The target was a DUF1540 domain-containing protein from Clostridia.

Target sequence: MGSNLHCSATNCAFNQTGGCYASQIKVEGFDAVITPETYCDTFKDKDNFNMTNYHGDTSLTSTQNISCSANKCTYNSYGACNASHVDINFENSSCETFVAR

Starting nanobody, numbered sequentially along the chain: QVQLVESGGALVQPGGSLRLSCAASGRISKILNVRWYRQAPGKEREWVAYIDYRNNETLYEDSVKGRFTISRDDARNTVYLQMNSLKPEDTAVYYCAALLLLGDTRTIYWGQGTQVTVSS

This is the structural model for those sequences.
């Protein structure tokens, strides 16, 4: 089954059936107060990124592997995410779990 | 290289109107969204308005709803902020920021800001 991180960005090269296989992701959102201000900086457009030439770690990513600059999110603990699950949307790979503190 | 330039900031009387522009230039492959922020002296920068290029959804901070309108002109790669019924508390430097898709990655770019002053 999947991890506690679910990603709807099916155009990302690391997405497989809603799971993220980038091993680690960075969510950007310094000073964000709404979800659309956040985005996954690890995103790679699969039409422009060749996974067969990729040599990095491709293990399943969990919320323990999120580095997040959204300093105003209630789940941000010193740049880590302590939410029990995280949803990344399709639109801009924004964090739907984000809650402003 | 992408560059954002804000313009349209001015001194206006309370109750007046201004239109700010955020013009993007350079190698722009795809704009994903654009935001306006403002920063008053001695205060943290705050989000003001947002437009999503995929579906044209707009969002506004509560204190500006009904007074400010964000819009886009794709022919000019420009986003506007129409500001009506201006109040002294709207005095700030206004910044635009754009999230762009460049090749296979996403990058946020910021303008240098334009000063808006609302004073009698």
């Amino acid at each position: 089954m999947g991890s506690n991180l679910h990603c709807s960005a099916t155009n990302c090269a690391f997405n497989q059936t809603g799971g993220c296989y980038a091993s680690q992701i960075k969510v950007e959102g310094f000073d964000a107060v709404i979800t659309p201000e956040t985005y996954c900086d690890t995103f790679k457009d699969k039409d422009n990124f060749n996974m067969t030439n990729y040599h990095g770690d491709t293990s399943l990513t969990s919320t323990q592997n999120i580095s997040c600059s959204a300093n105003k999110c209630t789940y941000n603990s010193y740049g880590a995410c302590n939410a029990s699950h995280v949803d990344i949307n399709f639109e801009n790979s924004s964090c739907e779990t984000f809650v402003a503190r | 290289q992408v560059q954002l330039v804000e313009s349209g900031g001015a001194l206006v009387q309370p109750g007046g109107s201004l239109r700010l522009s955020c013009a993007a230039s350079g190698r722009i492959s795809k704009i994903l969204n654009v935001r306006w922020y403002r920063q008053a002296p001695g205060k943290e920068r705050e989000w003001v308005a947002y437009i999503d290029y995929r579906n044209n959804e707009t969002l506004y901070e509560d204190s500006v709803k009904g007074r400010f309108t964000i819009s886009r002109d794709d022919a000019r790669n420009t986003v506007y902020l129409q500001m009506n019924s201006l109040k002294p508390e709207d005095t700030a430097v206004y910044y635009c920021a754009a999230l762009l898709l460049l090749g296979d990655t996403r990058t946020i770019y910021w303008g240098q800001g334009t000063q808006v002053t609302v004073s009698s």

All structures and outcomes below were predicted by computation, and none was confirmed by experiment.

## Round 1: R35Y

Binder R35, in CDR1, only grazed target P36 and E37. The prediction was that mutating it to tyrosine would make the nanobody bind less strongly than the starting design, which remained the baseline. The variant had no reliable pose, and arginine's faint contacts did not explain the loss.

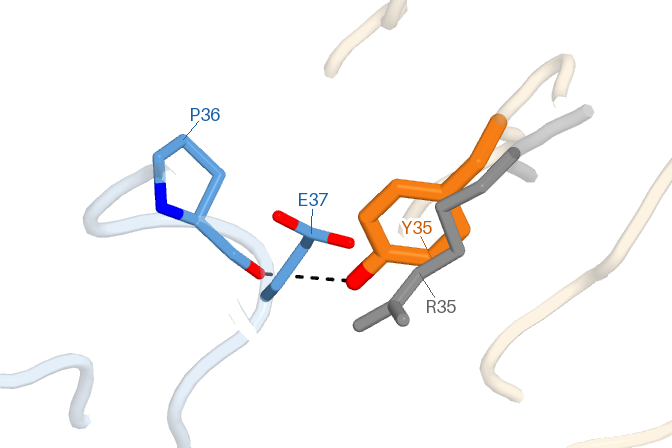
Binder R35Y near target P36 and E37, with the old side chain gray, the new one orange and target residues blue. Throughout, dashed lines are the polar contacts of just the one model drawn; the text follows the consensus of the predictions, so the two can differ.

## Round 2: N33F, Y50M and I108M

These mutations spanned all three CDRs. Binder Y50 rested on target P36, while binder N33 brushed target P36 and N92, and binder I108 just reached target Y39. Per the model, binding moved sharply downward from the baseline. No dependable complex emerged. Losing a ring against proline, often a favorable pairing, may have contributed, but the three effects could not be separated.

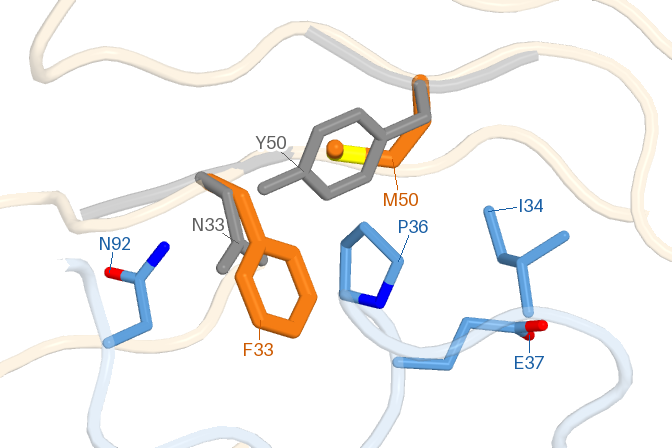
Binder Y50M and N33F, laid onto the baseline pose, near target I34, P36, E37 and N92.

## Round 3: L101R and R106Y

In binder CDR3, L101 lightly touched target F43 and D45. Binder R106 lay against target Y39, F43 and N92, and hydrogen-bonded to S93 and the N92 backbone. Computationally, the binder carrying L101R and R106Y bound very unfavorably compared with the baseline. It could not be placed with confidence. Disruption of the arginine's network was a plausible cause, though the new charge at 101 may also have mattered.

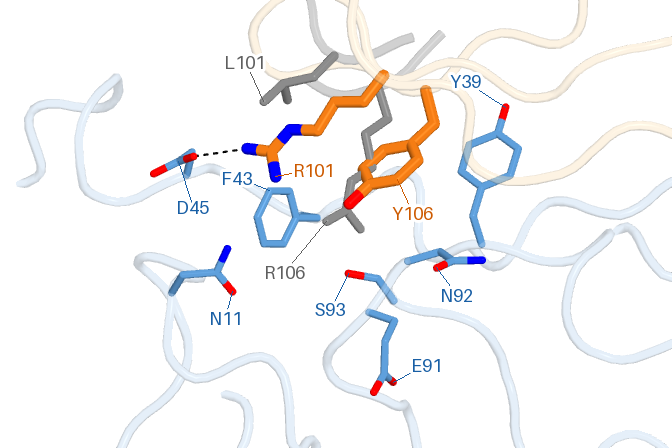
Binder R106Y and L101R near target Y39, F43, D45, N92 and S93.

## Round 4: D104E

Binder D104 sat against target N48 and shared a backbone-to-backbone hydrogen bond with target D45. Glutamate kept its charge and added one methylene. According to the prediction, the D104E variant bound worse than the baseline. Its pose was uncertain, and so was the reason, since either residue could in principle make that backbone bond.

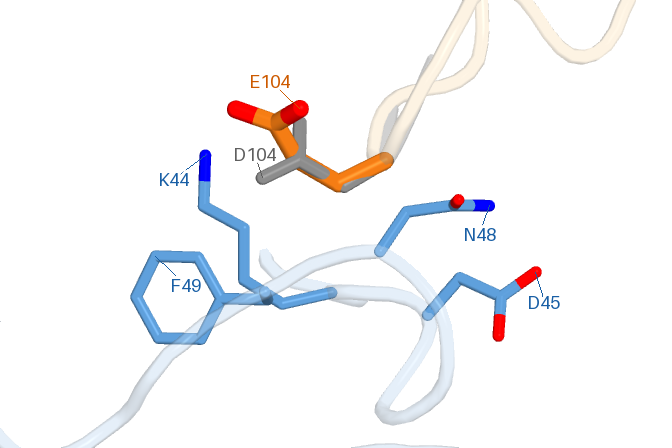
Binder D104E beside target K44, D45, N48 and F49.

## Round 5: N33R

Binder N33, in marginal contact with target P36 and N92, became a long, positively charged arginine. With this mutation, the nanobody was expected to bind far less strongly than the baseline. No trustworthy pose resulted. Position 33 may have had little room for a large side chain, a reading also compatible with round 2.

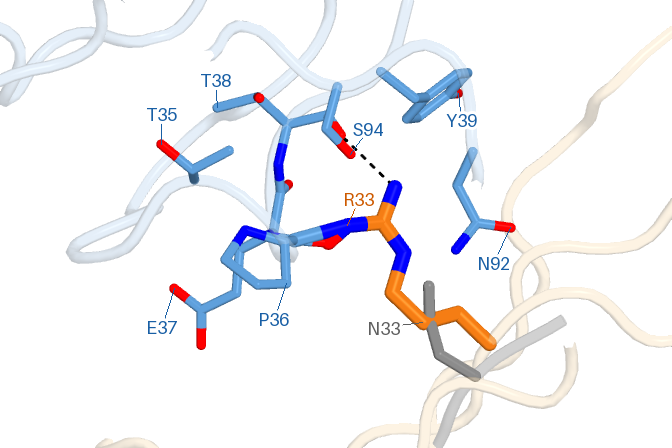
Binder N33R near target P36, E37, Y39 and N92.

## Round 6: L99F and R106S

Binder L99 leaned on target Y39, which binder R106 also contacted along with target F43, N92 and S93. After L99F and R106S, modelled binding fell far below the baseline. The model settled on no clear arrangement. Serine was probably too short to replace arginine's contacts, although its effect was not separated from that of L99F.

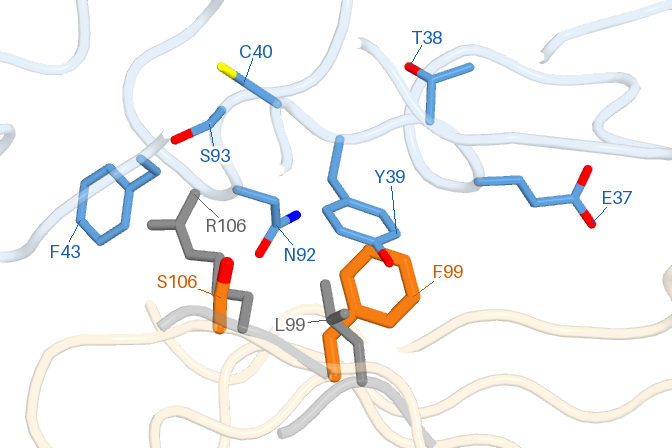
Binder R106S and L99F near target Y39, F43, N92 and S93.

## Round 7: L101N and I108L

Both binder residues lay at the fringe of the interface, L101 by target F43 and D45, and I108 by target Y39. In the computation, the binder carrying L101N and I108L bound very favorably compared with the baseline and replaced it.

Binder L108 now packed against target Y39, while binder R106 ceased to, and binder N101 remained in only faint contact. Leucine's different branching may have suited the tyrosine ring, but neither mutation was tested alone.

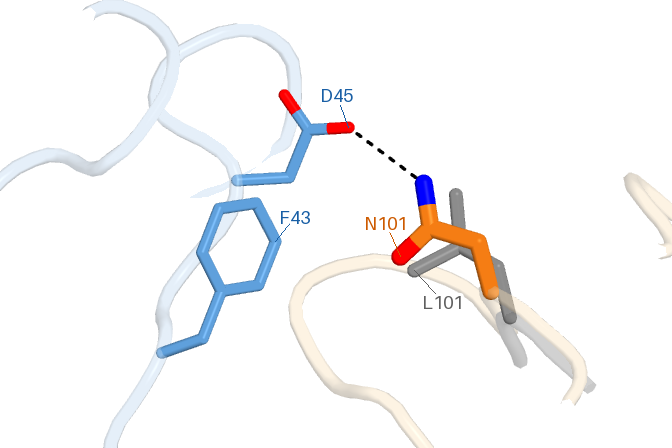
Binder L101N beside target F43 and D45.

## Round 8: L32Y and L99F

Two binder leucines became aromatic: L32, which skimmed target N92, and L99, which lay on target Y39. The variant was predicted to bind worse than the baseline.

Binder F99 contacted target Y39 and N92, while binder Y32 hardly engaged. Elsewhere, binder D104 lost its backbone bond to target D45, and binder T105 and R106 lost their packing against target K44 and N92, respectively. Binder E44 also came near the like-charged target D31. The added bulk may have shifted how the nanobody sat.

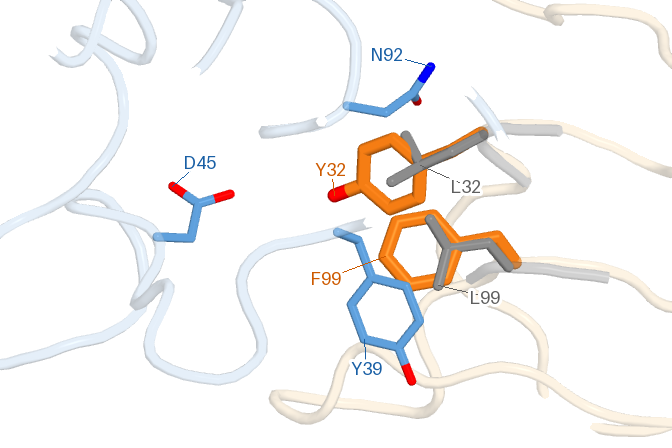
Binder L99F and L32Y near target Y39, D45 and N92.

## Round 9: Y50F and R106Q

In this baseline, binder Y50 covered target I34 and P36 and hydrogen-bonded to N92. Binder R106 lay against target F43 and N92, bonding to S93 and the N92 backbone. Given Y50F and R106Q, the nanobody was expected to bind less strongly.

Binder F50 retained only target P36. Binder Q106 contacted target Y39 and F43 and bonded to S93 and the C40 backbone. Both positions thus lost hydrogen bonds to target N92, a likely cost that could not be divided between them.

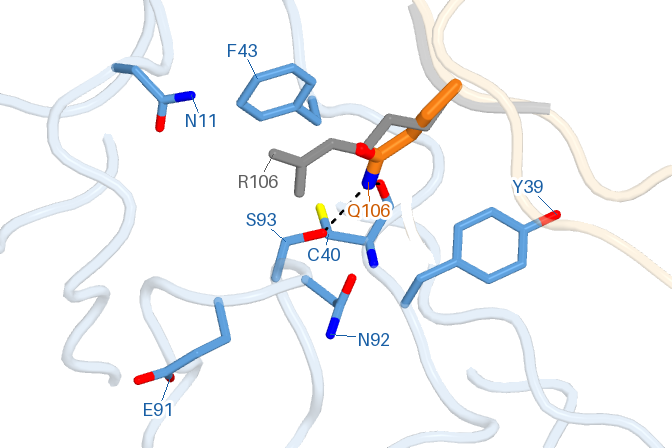
Binder R106Q among target Y39, C40, F43, N92 and S93.

## Round 10: R106K

Lysine kept the positive charge of binder R106, which engaged target F43, N92 and S93. Per the model, binding after R106K dropped steeply relative to the baseline. There was no reliable pose to inspect. In this version of CDR3, lysine's single amine may have been a poor substitute for the broad, multi-donor guanidinium group.

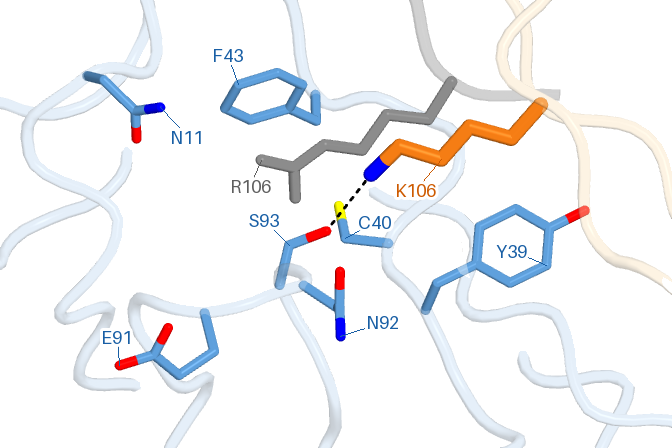
Binder R106K among target Y39, F43, N92 and S93.

## Round 11: R54Y

Binder R54, in CDR2, lay along target E91 and hydrogen-bonded to its backbone. Computationally, the binder carrying R54Y bound favorably compared with the baseline, and the mutation was carried forward. Binder Y54 gave up the hydrogen bond but packed against both target F90 and E91. The added contact between aromatic residues probably outweighed the lost polar one.

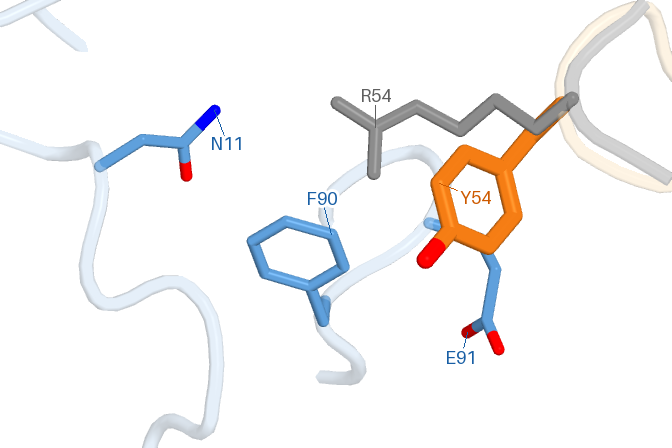
Binder R54Y beside target F90 and E91.

## Round 12: D104Y and R106K

Binder D104 had its backbone bond to target D45 and rested on target N48 and F49. Binder R106 still engaged target F43, N92 and S93. According to the prediction, the variant with D104Y and R106K bound far worse than the baseline.

Binder K106 kept the hydrogen bonds but no longer packed against target N92, and binder Y104 retained only target F49. A hydrogen bond from binder N101 to target D45 also disappeared, as did the packing of binder T105 against target K44. This suggested that CDR3 had loosened from that stretch of the target.

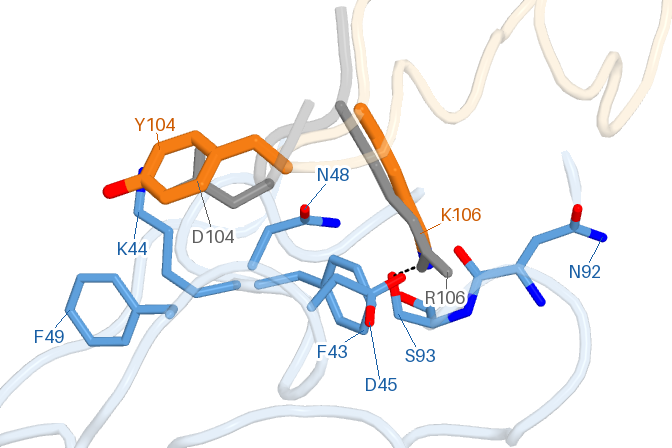
Binder R106K and D104Y near target F43, D45, F49, N92 and S93.

## Round 13: N101L, D104Y and R106K

The same pair of mutations was joined by N101L, which restored leucine where binder N101 hydrogen-bonded to target D45. With all three, the nanobody was predicted to bind more strongly, and it became the baseline.

Binder L101 packed against target D45. Binder Y104 kept the backbone bond and spread across target K44, D45, N48 and F49. Binder K106 lay on target Y39 and F43, bonding to S93 and the N92 backbone, while binder Y50 lost its packing with target I34. Only position 101 differed from round 12, so leucine made the difference between those variants, perhaps by letting the loop seat Y104 and K106.

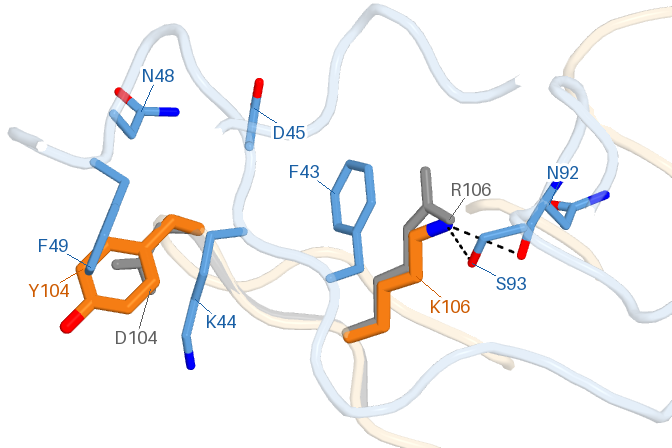
Binder R106K and D104Y with target F43, K44, D45, N48, F49 and N92.

## Round 14: G103Y, Y104D and K106Y

Binder G103 bonded through its backbone to target N48, and binder Y104 covered target K44, D45, N48 and F49. Binder K106 bridged target Y39, F43, N92 and S93. After G103Y, Y104D and K106Y, modelled binding moved downward from the baseline.

The backbone bonds at 103 and 104 survived, although aspartate covered less surface. Binder Y106 packed broadly and bonded to target S93, but not to the N92 backbone. That missing bond or the lost positive charge may have contributed.

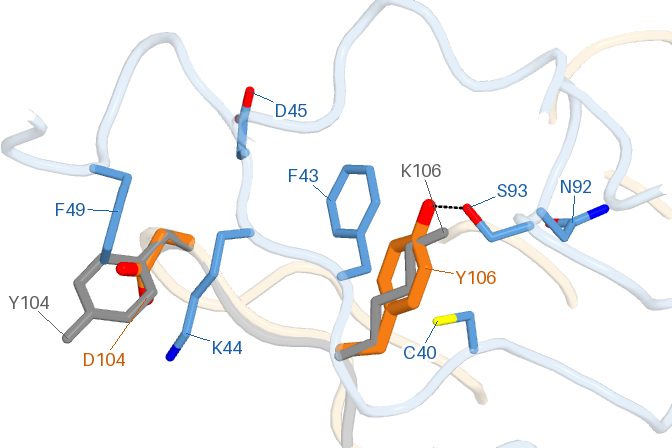
Binder K106Y and Y104D near target F43, D45, F49, N92 and S93.

## Round 15: R35I, Y50E and L108V

Binder Y50 sat on target P36 and bonded to N92. Binder R35 grazed target P36 and E37, and binder L108 by now only brushed target Y39. In the computation, the binder carrying R35I, Y50E and L108V bound very unfavorably compared with the baseline. No convincing pose was found. Removing a positive charge and adding a negative one near target E37 may have hurt, as may losing the ring at 50.

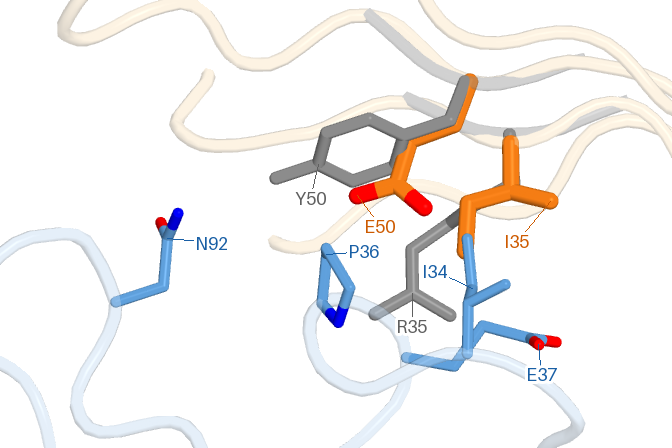
Binder Y50E and R35I, laid onto the baseline pose, near target I34, P36, E37 and N92.

## Round 16: G103Y and Y104D

These mutations again replaced binder G103 and Y104, which faced the target loop from K44 to F49, but left binder K106 in place. The variant was predicted to bind about as well as the baseline, which was kept.

Both backbone bonds persisted, and binder D104 still rested on target N48 and F49, suggesting that the main chain mattered most here. The comparison also pointed to K106Y as the source of the loss in round 14.

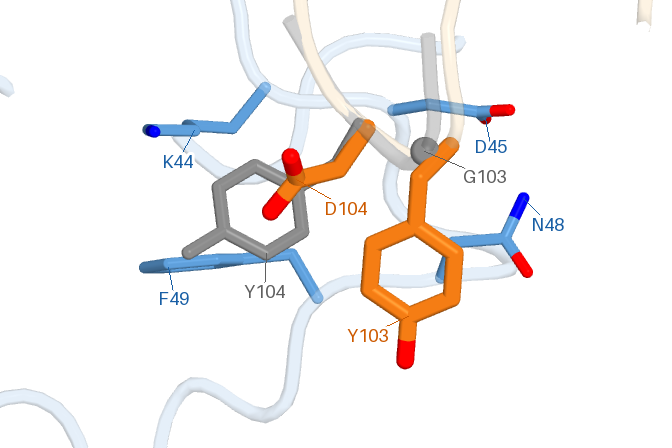
Binder Y104D and G103Y beside target K44, D45, N48 and F49.

## Round 17: Y50L, T105N and K106W

Binder Y50 and K106 both hydrogen-bonded to target N92, while binder T105 lightly touched target F43 and K44. With Y50L, T105N and K106W, the nanobody was expected to bind less strongly than the baseline.

Binder L50 contacted target I34 and P36, binder W106 kept target Y39, F43 and S93, and binder N105 stayed peripheral. Both bonds to target N92 vanished, along with the salt bridge from binder E44 to target K72. New CDR1 contacts with target P36, E37 and N92 apparently did not compensate.

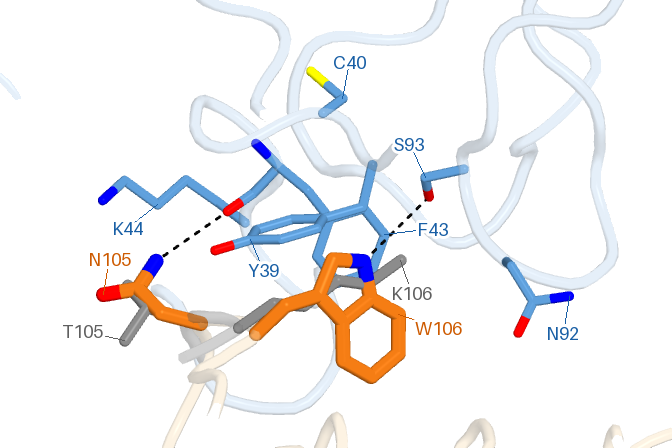
Binder K106W and T105N near target Y39, F43, K44, N92 and S93.

## Round 18: T105A

Binder T105, at the edge of target F43 and K44, was trimmed to alanine. Per the model, binding moved neither appreciably up nor down, and the baseline stood. Binder A105 only skimmed target F43, so threonine's hydroxyl and methyl groups probably contributed little.

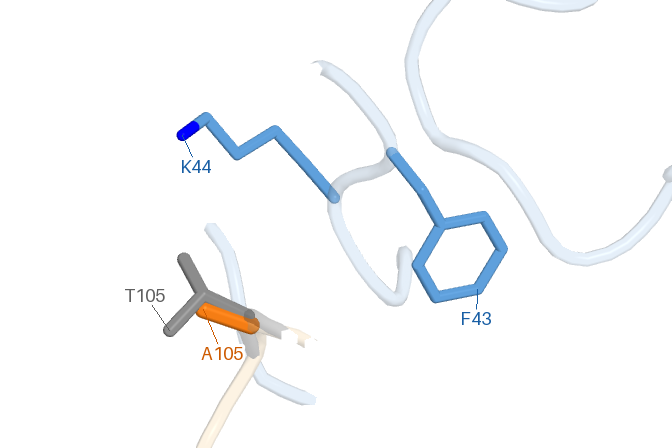
Binder T105A beside target F43 and K44.

## Round 19: G103K and T105W

Large side chains replaced binder G103, whose backbone bonded to target N48, and binder T105, which grazed target F43 and K44. Computationally, this binder bound comparably to the baseline, and it was not carried forward. Binder K103 preserved the backbone bond, and binder W105 scarcely reached target F43. Both side chains probably pointed largely toward solvent.

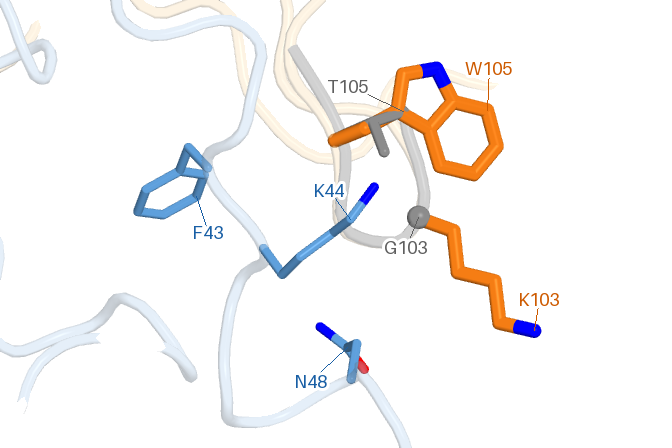
Binder G103K and T105W near target F43, K44 and N48.

## The best design and what the predictions favored

The best design came from round 13. It differed from the start by R54Y, D104Y, R106K and I108L, had a confidently modelled interface, and was predicted to bind far better.

Final sequence: QVQLVESGGALVQPGGSLRLSCAASGRISKILNVRWYRQAPGKEREWVAYIDYYNNETLYEDSVKGRFTISRDDARNTVYLQMNSLKPEDTAVYYCAALLLLGYTKTLYWGQGTQVTVSS

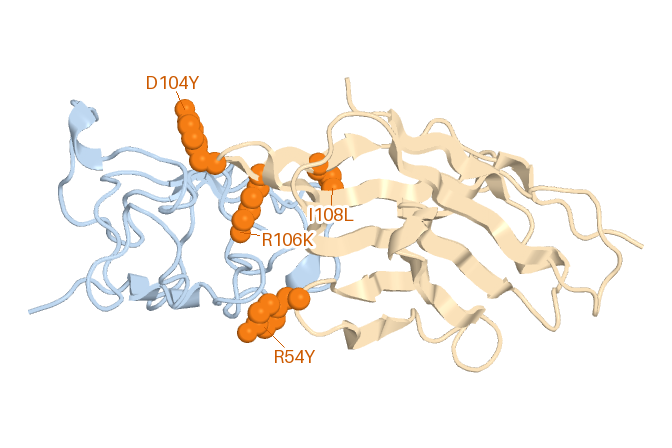
The whole final complex, with the target pale blue, the binder pale orange and side chains that differ from the start as orange spheres.

The predictions favored a binder that surrounded target N92 with hydrogen bonds, supplied by binder N33, Y50, D52 and K106, and packed against the nearby rings. Position 106 did best with a long, positive side chain reaching target S93 and the N92 backbone. Lysine served there alongside binder L101 but fared very poorly alongside N101, so these positions are best evaluated together. Tyrosine was preferred at binder 50, against target P36, and at binder 54, against target F90 and E91. The best design also had leucines at 99 and 108, near target Y39.

Binder positions 103 and 104 contributed backbone bonds to target N48 and D45, respectively. Tyrosine or aspartate could serve at 104, depending on its neighbors, while 103 and 105 tolerated very different side chains. The framework also carried part of the modelled interface: binder Y37 met target E37, binder W47 covered target V33, I34 and E37, and binder E44 paired with target K72. These three binder residues and D52 were never varied, so their alternatives remained untested.

Among binder mutations, the predictions argued directly against N33R, R35Y and D104E. Less directly, because the mutations came in combinations, they disfavored phenylalanine at 99, every replacement tried for Y50, and uncharged residues at 106. Extra packing did not rescue any variant that gave up hydrogen bonds to target N92 or the D45 backbone.